Engineer: The target is a DUF2750 domain-containing protein from Alteromonadaceae, possibly just one domain of it: MNEISQENFLALSKMLPELRFEYALTQMIEKQSLWGLYGENGWVMLKADDDACIPIWPHKEFAEAWVKNEFPDCQPKQIDFVEWIGTWLPGMKNNNTLVLVFPLGDDEEGIMLEAEEMIDCIEEDLKKLAANDPS

The starting design is this nanobody: QVQLQESGGGLVQAGGSLRLSCAASRSIIDSSVMNWYRQPPGMQRELVATITVNGLTIYADSVKGRFTISRDRARNTVYLQMNSLKPEDTGVYYCNALDFNSARVYVNDYWGQGTQVTVSS

The two are predicted to dock like this:
């Protein structure tokens, strides 16, 4: 079942990478989840000689659209937000694994950032939410 | 083939303590973020505690101050010490390892089979 409409899919596909990053950050906090790719042997990690990164998306449909022939047996898999902040990002920080946020097709790279920077961004947004919580 | 094996579950009275163990291979223990999850009856599985390769520990709010995760590299084992247990802590507890080792094209995601913890009131 599609999470977003075709109209919204198209609108998001036209956003600049910086706007897609802001959207993805907002969505993972609001929906308490995000999407990666999962294959036979685990979660997909993109590797080059010097860098490793994990691609993530705010909506399943974008992960589906991004899958290339080199990942024919992979499928989108949801990552719980509590798991993302509690074990994924801390582990990625220790291993120097980067986050690739909301990449699109051939020409449209996402924002790539260090796990520590992603942690900082999330913590800032969560502090804003906690400040609005009346006790 | 079993990669992670939990033990130490059982029936305990509220206020009591249990210590769970997760035995793993040396390679998993040396290179993985180790986690404990629990699945309460009829509910979704939830992350309880994390210990990173460098020893940083992170806990769910519901267990902070009561539960302690630790890693014993000599015994290839991760522990979850559970004190001041409450009926709400009842569930199946799972050991999990996330291996971000750069020698692989995947983050390996290993799960144990679970051990039952039941806290009676």
């Amino acid at each position: 079942m599609n999470e977003i409409s075709q109209e919204n899919f198209l609108a998001l596909s036209k956003m600049l990478p910086e706007l897609r990053f802001e959207y993805a950050l907002t969505q993972m906090i609001e929906k308490q989840s995000l999407w990666g790719l999962y294959g036979e042997n685990g979660w997909v990690m993109l590797k080059a000689d010097d860098d490793a990164c994990i691609p993530i998306w705010p909506h399943k449909e974008f992960a589906e659209a991004w899958v290339k022939n080199e990942f024919p047996d992979c499928q989108p898999k949801q990552i719980d937000f509590v798991e993302w902040i509690g074990t994924w990002l801390p582990g990625m920080k220790n291993n120097n694994t980067l986050v690739l946020v909301f990449p699109l097709g051939d020409d449209e790279e996402g924002i790539m950032l260090e796990a520590e920077e992603m942690i900082d961004c999330i913590e800032e947004d969560l502090k804003k939410l906690a400040a609005n919580d009346p006790s | 083939q079993v990669q992670l094996q939990e033990s130490g579950g059982g029936l305990v009275q509220a206020g009591g303590s249990l210590r769970l163990s997760c035995a793993a291979s040396r390679s998993i223990i040396d290179s993985s973020v180790m986690n404990w999850y629990r699945q309460p009856p009829g509910m979704q599985r939830e992350l309880v505690a994390t210990i990173t390769v460098n020893g940083l520990t992170i806990y769910a709010d519901s267990v902070k101050g009561r539960f302690t995760i630790s890693r014993d590299r000599a015994r290839n084992t991760v522990y979850l010490q559970m004190n001041s247990l409450k009926p709400e802590d009842t569930g199946v507890y799972y050991c999990n390892a996330l291996d971000f080792n750069s020698a692989r094209v995947y983050v390996n995601d290993y799960w144990g089979q679970g051990t039952q913890v039941t806290v009676s009131s």

How does it sit?

Analyst: Every structure and outcome here is a computed prediction about the interface, with nothing measured. Numbering is sequential along each chain, not by an antibody scheme. The binder's CDR1, CDR2 and framework cover the target's helical stretch from Glu83 to Asn94. In CDR3, Phe100 nestles among target Ile54, Trp88, Gly91, Met92 and Asn95, while Val105 and Val107 pair backbone to backbone with target Met45 and Trp43.

Engineer: Does mutating the binder's leucine 98 to tryptophan hurt binding?

Analyst: Yes, predicted binding suffers badly. Leu98, in CDR3, rests against target Trp88, and the variant has no reliable pose. A double ring is probably too bulky there.

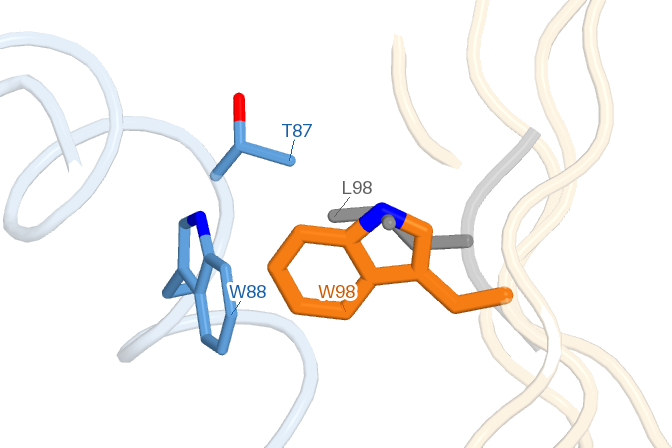
Leucine 98 to tryptophan beside Thr87 and Trp88, with the old side chain gray, the new one orange and the target's residues blue. Each close-up shows one of several predicted models, with close polar atoms joined by dashes; the text counts only contacts that most of the models share.

Engineer: Is combining asparagine 35 to valine, leucine 98 to phenylalanine and phenylalanine 100 to methionine a downgrade from the working design?

Analyst: Yes, a large predicted downgrade, with no dependable pose. Valine cannot make the hydrogen bond from CDR1's Asn35 to target Thr87, and both CDR3 residues touching target Trp88 change shape. Any of them could be responsible.

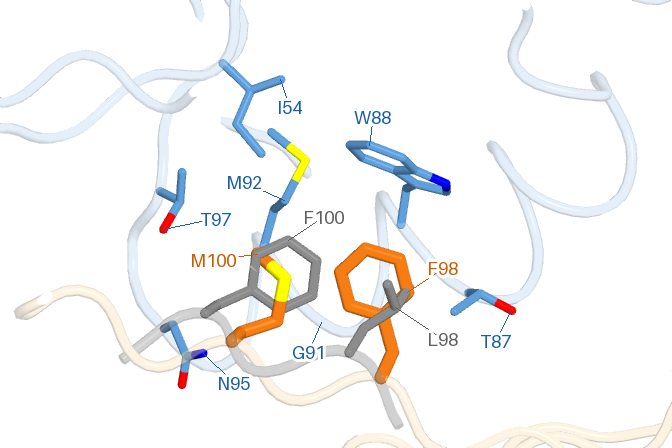
Phenylalanine 100 to methionine and leucine 98 to phenylalanine near target Ile54, Trp88 and Met92.

Engineer: Is the tyrosine 106 to arginine candidate a poorer binder?

Analyst: No, it is predicted to bind better, and becomes the working design. Tyr106 lies along the target from Asn41 to Val44, whereas arginine keeps only Asn41 and Gly42. However, binder Val105 gains packing on target Met45 and Leu46, and Val107 on Trp88, so CDR3 may settle more snugly.

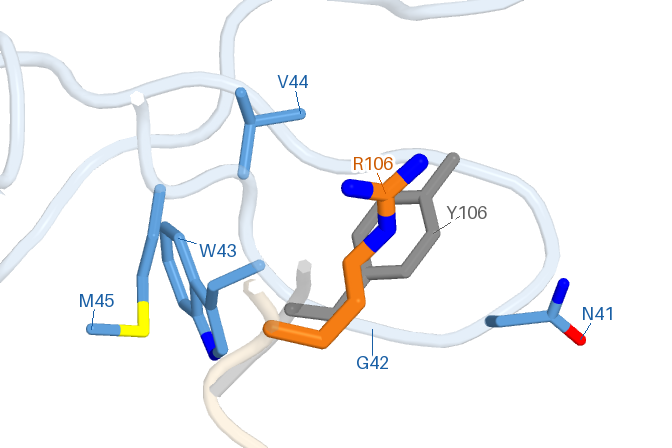
Tyrosine 106 to arginine beside target Asn41, Gly42 and Trp43.

Engineer: Does asparagine 35 to aspartate hurt?

Analyst: Yes, severely in the prediction, which no longer settles on a pose. Asn35 packs against target Thr87 and hydrogen-bonds to it. Aspartate is similar in shape, but brings a charge and cannot donate that bond, either of which may matter.

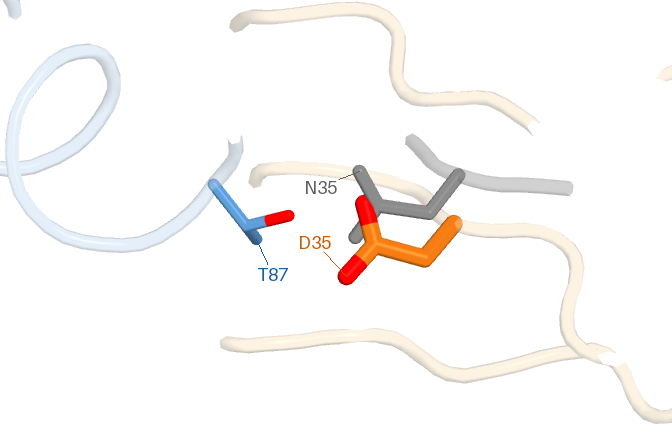
Asparagine 35 to aspartate beside target Thr87.

Engineer: Should we consider valine 107 to isoleucine a downgrade?

Analyst: Yes, a steep computed downgrade, without a trustworthy pose. Val107 shares a backbone hydrogen bond with target Trp43 and fits among Trp43, Met45, Ile54 and Trp88. That hydrophobic niche seems to lack room for another carbon.

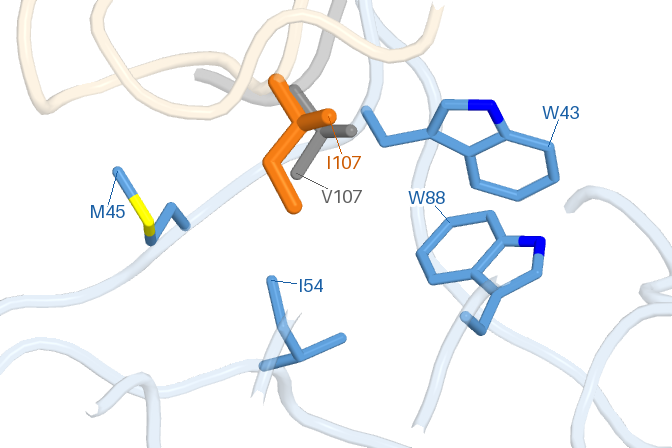
Valine 107 to isoleucine among target Trp43, Met45, Ile54 and Trp88.

Engineer: Does asparagine 35 to tyrosine make a poorer binder?

Analyst: Yes, a far poorer one is expected, and its placement is uncertain. A large ring replaces the amide that bonds to target Thr87. Together with aspartate, this suggests that the site prefers a small, neutral, polar group.

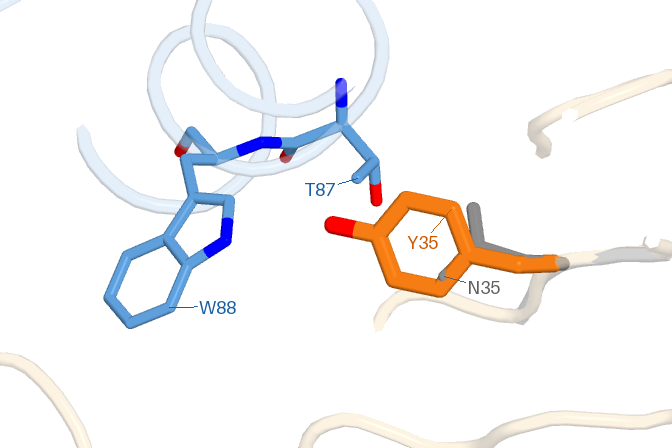
Asparagine 35 to tyrosine, overlaid on the earlier design's pose, near target Thr87 and Trp88.

Engineer: Does asparagine 101 to phenylalanine hurt binding?

Analyst: Yes, modelled binding drops sharply and no clear pose emerges. Asn101 only grazes target Met45, so its contacts don't explain this. Perhaps the ring disturbs CDR3's shape.

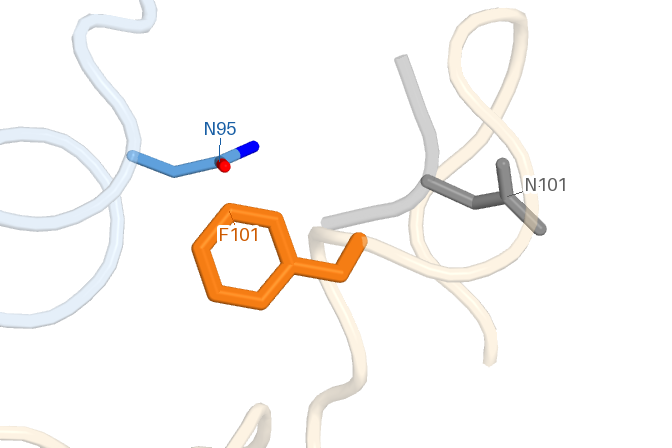
Asparagine 101 to phenylalanine near target Asn95.

Engineer: I'd like to know whether serine 102 to glycine is a downgrade.

Analyst: Yes, a major one by prediction, with the pose unresolved. Ser102, in CDR3, hydrogen-bonds to target Asn95 in the working design. Glycine has no side chain to offer and may also loosen the loop.

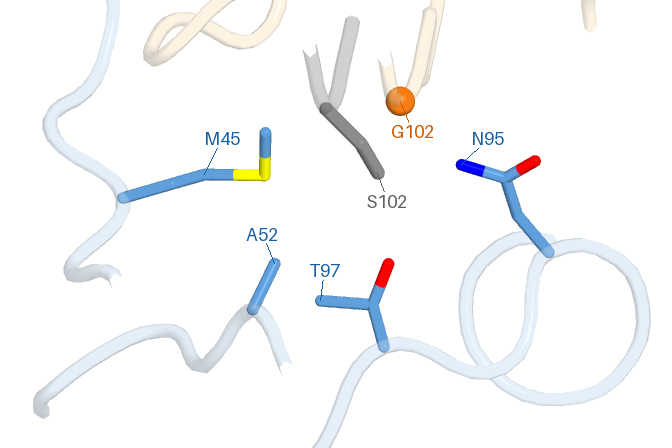
Serine 102 to glycine near target Met45, Ala52 and Asn95.

Engineer: Is the aspartate 109 to asparagine candidate a poorer binder?

Analyst: Yes, it is predicted to be much poorer, and cannot be placed reliably. Asp109, late in CDR3, only brushes target Tyr38 and Trp43. Its charge may matter, but those contacts don't show how.

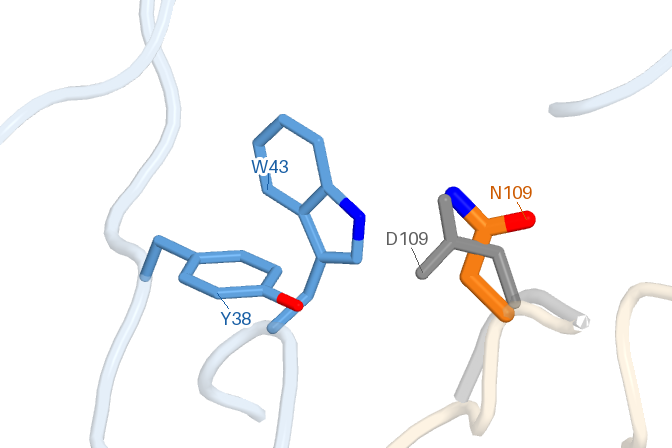
Aspartate 109 to asparagine, overlaid on the earlier design's pose, near target Tyr38 and Trp43.

Engineer: Do serine 31 to asparagine, valine 33 to tryptophan and serine 102 to arginine together hurt?

Analyst: Yes, predicted binding falls a long way, leaving no convincing pose. In CDR1, Ser31 has no lasting contact, while Val33 sits against target Gly91, where tryptophan could crowd the helix. Ser102's bond to target Asn95 is also at stake, so the cause is unclear.

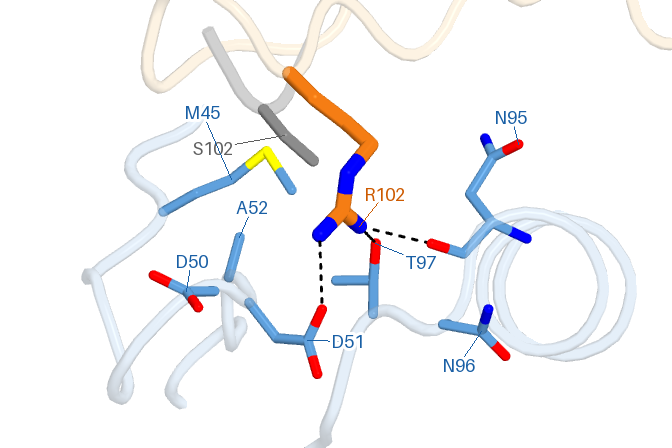
Serine 102 to arginine near target Asp50, Asn95 and Asn96.

Engineer: Is serine 31 to asparagine with valine 53 to isoleucine and serine 102 to arginine a downgrade?

Analyst: Yes, a large computed downgrade. Residue 31 still has no steady partner, and isoleucine, like valine, only skims target Asn94 from CDR2. Arg102 hydrogen-bonds to the backbone of target Asp50, Asn95 and Asn96, while binder Arg106 loses its packing on Asn41. These contacts hardly account for such a drop.

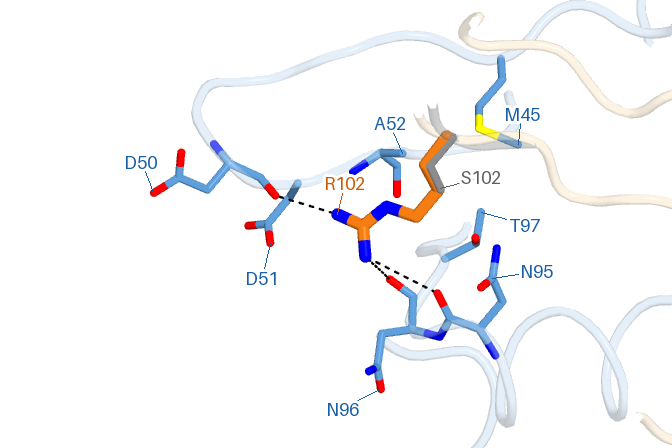
Serine 102 to arginine beside target Asp50, Ala52, Asn95 and Asn96.

Engineer: Does valine 53 to asparagine with serine 102 to arginine give a poorer binder?

Analyst: No, a better one is predicted, and both mutations carry forward. Asn53 turns a glancing touch on target Asn94 into a hydrogen bond. Arg102 trades serine's bond to target Asn95 for bonds to the Asp50 and Asn96 backbone, and packs against Ala52 and Asn95. Binder Val107 loses its packing on target Met45, and Asn108 its bond to Asn41. The previous candidate also has Arg102, so the contrast points to position 53, position 31 or both.

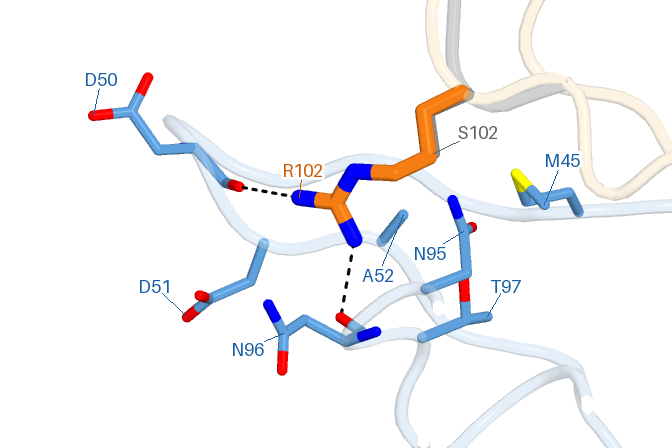
Serine 102 to arginine with target Asp50, Ala52, Asn95 and Asn96.

Engineer: Do leucine 56 to histidine, isoleucine 58 to phenylalanine and asparagine 101 to aspartate hurt?

Analyst: No, they help predicted binding, and all join the working design. In CDR2, His56 gives up a faint contact with target Pro90, while Phe58 lies on Val82 and Gly86 instead of Pro90. Glycine plausibly leaves a flat spot for a ring. Asp101 still only grazes target Met45, which binder Phe100 now packs against. No single mutation can take the credit.

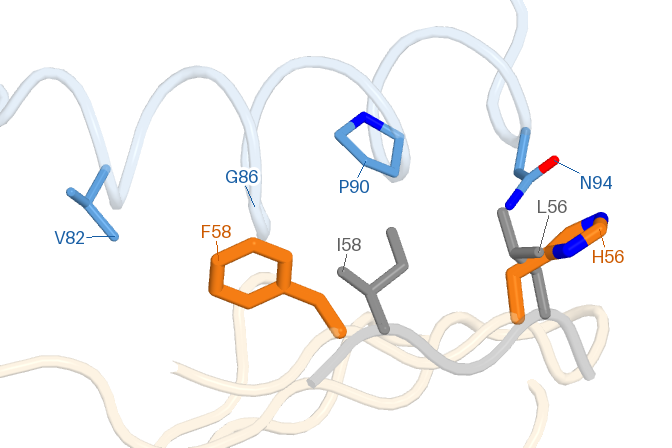
Isoleucine 58 to phenylalanine and leucine 56 to histidine near target Val82, Gly86 and Pro90.

Engineer: Should aspartate 109 to tyrosine count as a downgrade?

Analyst: Yes, a predicted downgrade. Asp109 now packs against target Tyr38 and Trp43. Tyrosine keeps Trp43, loses Tyr38, and both packs against and hydrogen-bonds to Trp88, while binder Leu98 gains target Thr87. The new contacts don't compensate, perhaps because, as with asparagine, the negative charge is gone.

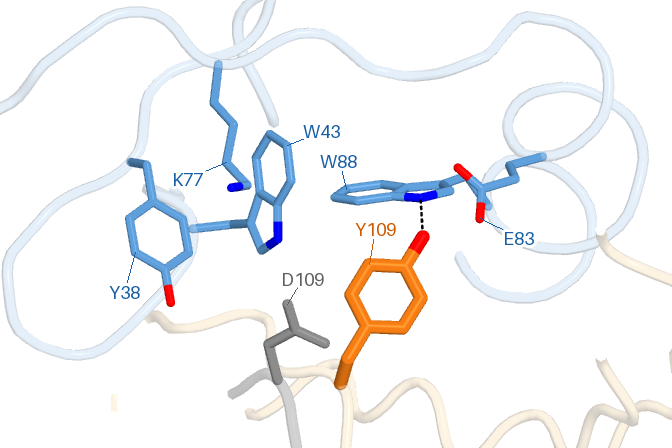
Aspartate 109 to tyrosine among target Tyr38, Trp43 and Trp88.

Engineer: Is the candidate with phenylalanine 100 to glutamine and aspartate 109 to glutamate a poorer binder?

Analyst: Yes, far poorer in the prediction, with no stable placement. Glutamine puts a polar group in the largely hydrophobic pocket that Phe100 fills, and glutamate lengthens the side chain against target Tyr38 and Trp43. Losing the ring is the likelier cause, but the two aren't separated.

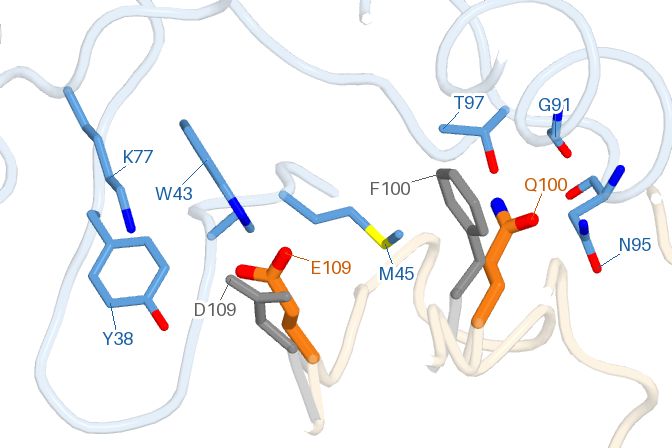
Phenylalanine 100 to glutamine and aspartate 109 to glutamate, overlaid on the earlier design's pose, near target Tyr38, Trp43, Met45 and Gly91.

Engineer: Do threonine 50 to glutamine, asparagine 54 to glycine and arginine 102 to isoleucine hurt?

Analyst: Yes, expected binding is much worse and the pose is indeterminate. In CDR2, glutamine lengthens a side chain resting on target Thr87, and glycine removes the amide bonded to Asn94. Isoleucine cannot make Arg102's bonds to the target's Asp50 and Asn96 backbone. Each could contribute.

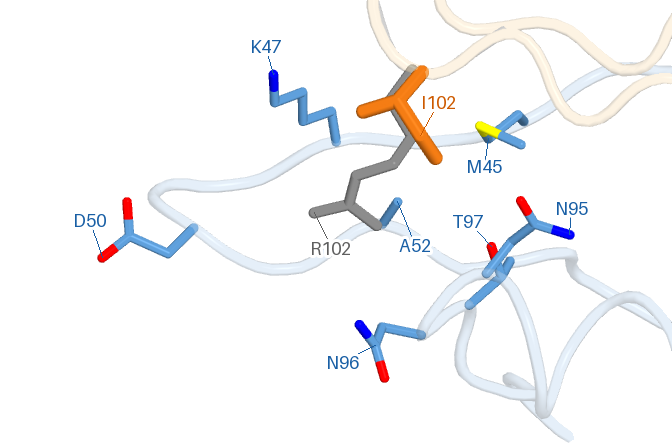
Arginine 102 to isoleucine near target Asp50, Asn95 and Asn96.

Engineer: Is serine 31 to leucine with threonine 52 to leucine a downgrade?

Analyst: No, essentially a lateral move in predicted binding, so the working design stays. Residue 31 loses a faint touch on target Asn95. Leu52, in CDR2, extends threonine's packing on target Pro90 to Gly91 and Asn94, but binder Val33 loses Gly91, so the changes may cancel.

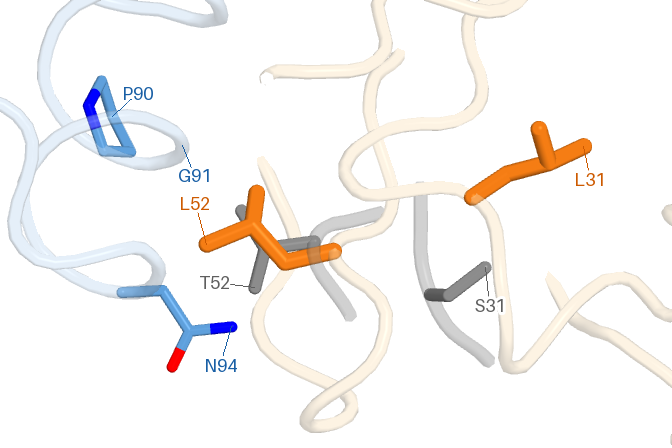
Threonine 52 to leucine and serine 31 to leucine near target Pro90, Gly91 and Asn94.

Engineer: Which design is best overall?

Analyst: The one carrying Asn53, His56, Phe58, Asp101, Arg102 and Arg106. It is predicted to bind far better than the start, with a confidently modelled interface: QVQLQESGGGLVQAGGSLRLSCAASRSIIDSSVMNWYRQPPGMQRELVATITNNGHTFYADSVKGRFTISRDRARNTVYLQMNSLKPEDTGVYYCNALDFDRARVRVNDYWGQGTQVTVSS

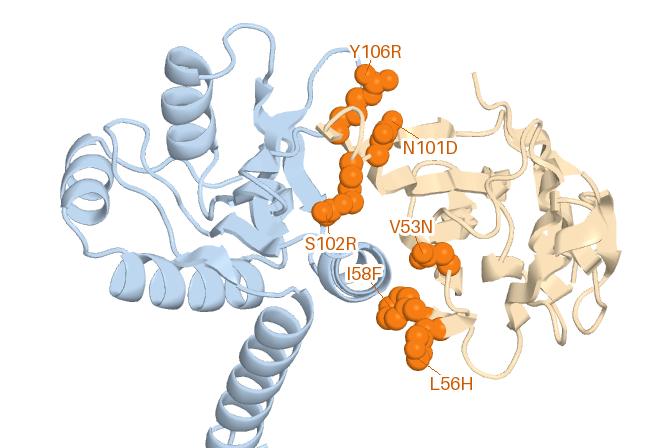
The final complex, with the target pale blue, the binder pale orange and side chains that differ from the start as orange spheres.

Engineer: What does this target want from a binder?

Analyst: The predictions favor closely fitted hydrophobic side chains around target Trp88: binder Leu98, Val107 and Phe100, which also reaches target Ile54 and Met92. Val107 adds backbone pairing with target Trp43. Along the target's helix, they favor Asn35 at Thr87 and, with evidence only from combined mutations, Phe58 over Val82 and Gly86, and Asn53 and Asn54 near Asn94 and Asn95.

At the target's loops, they favor Arg106 beside Asn41 and, less certainly, Arg102 bonding to the Asp50 and Asn96 backbone. Aspartate remains the preferred residue at binder position 109.

They argue against extra bulk at binder positions 98 and 107, a charge or ring at 35, phenylalanine at 101 and glycine at 102. New contacts alone don't ensure better predicted binding.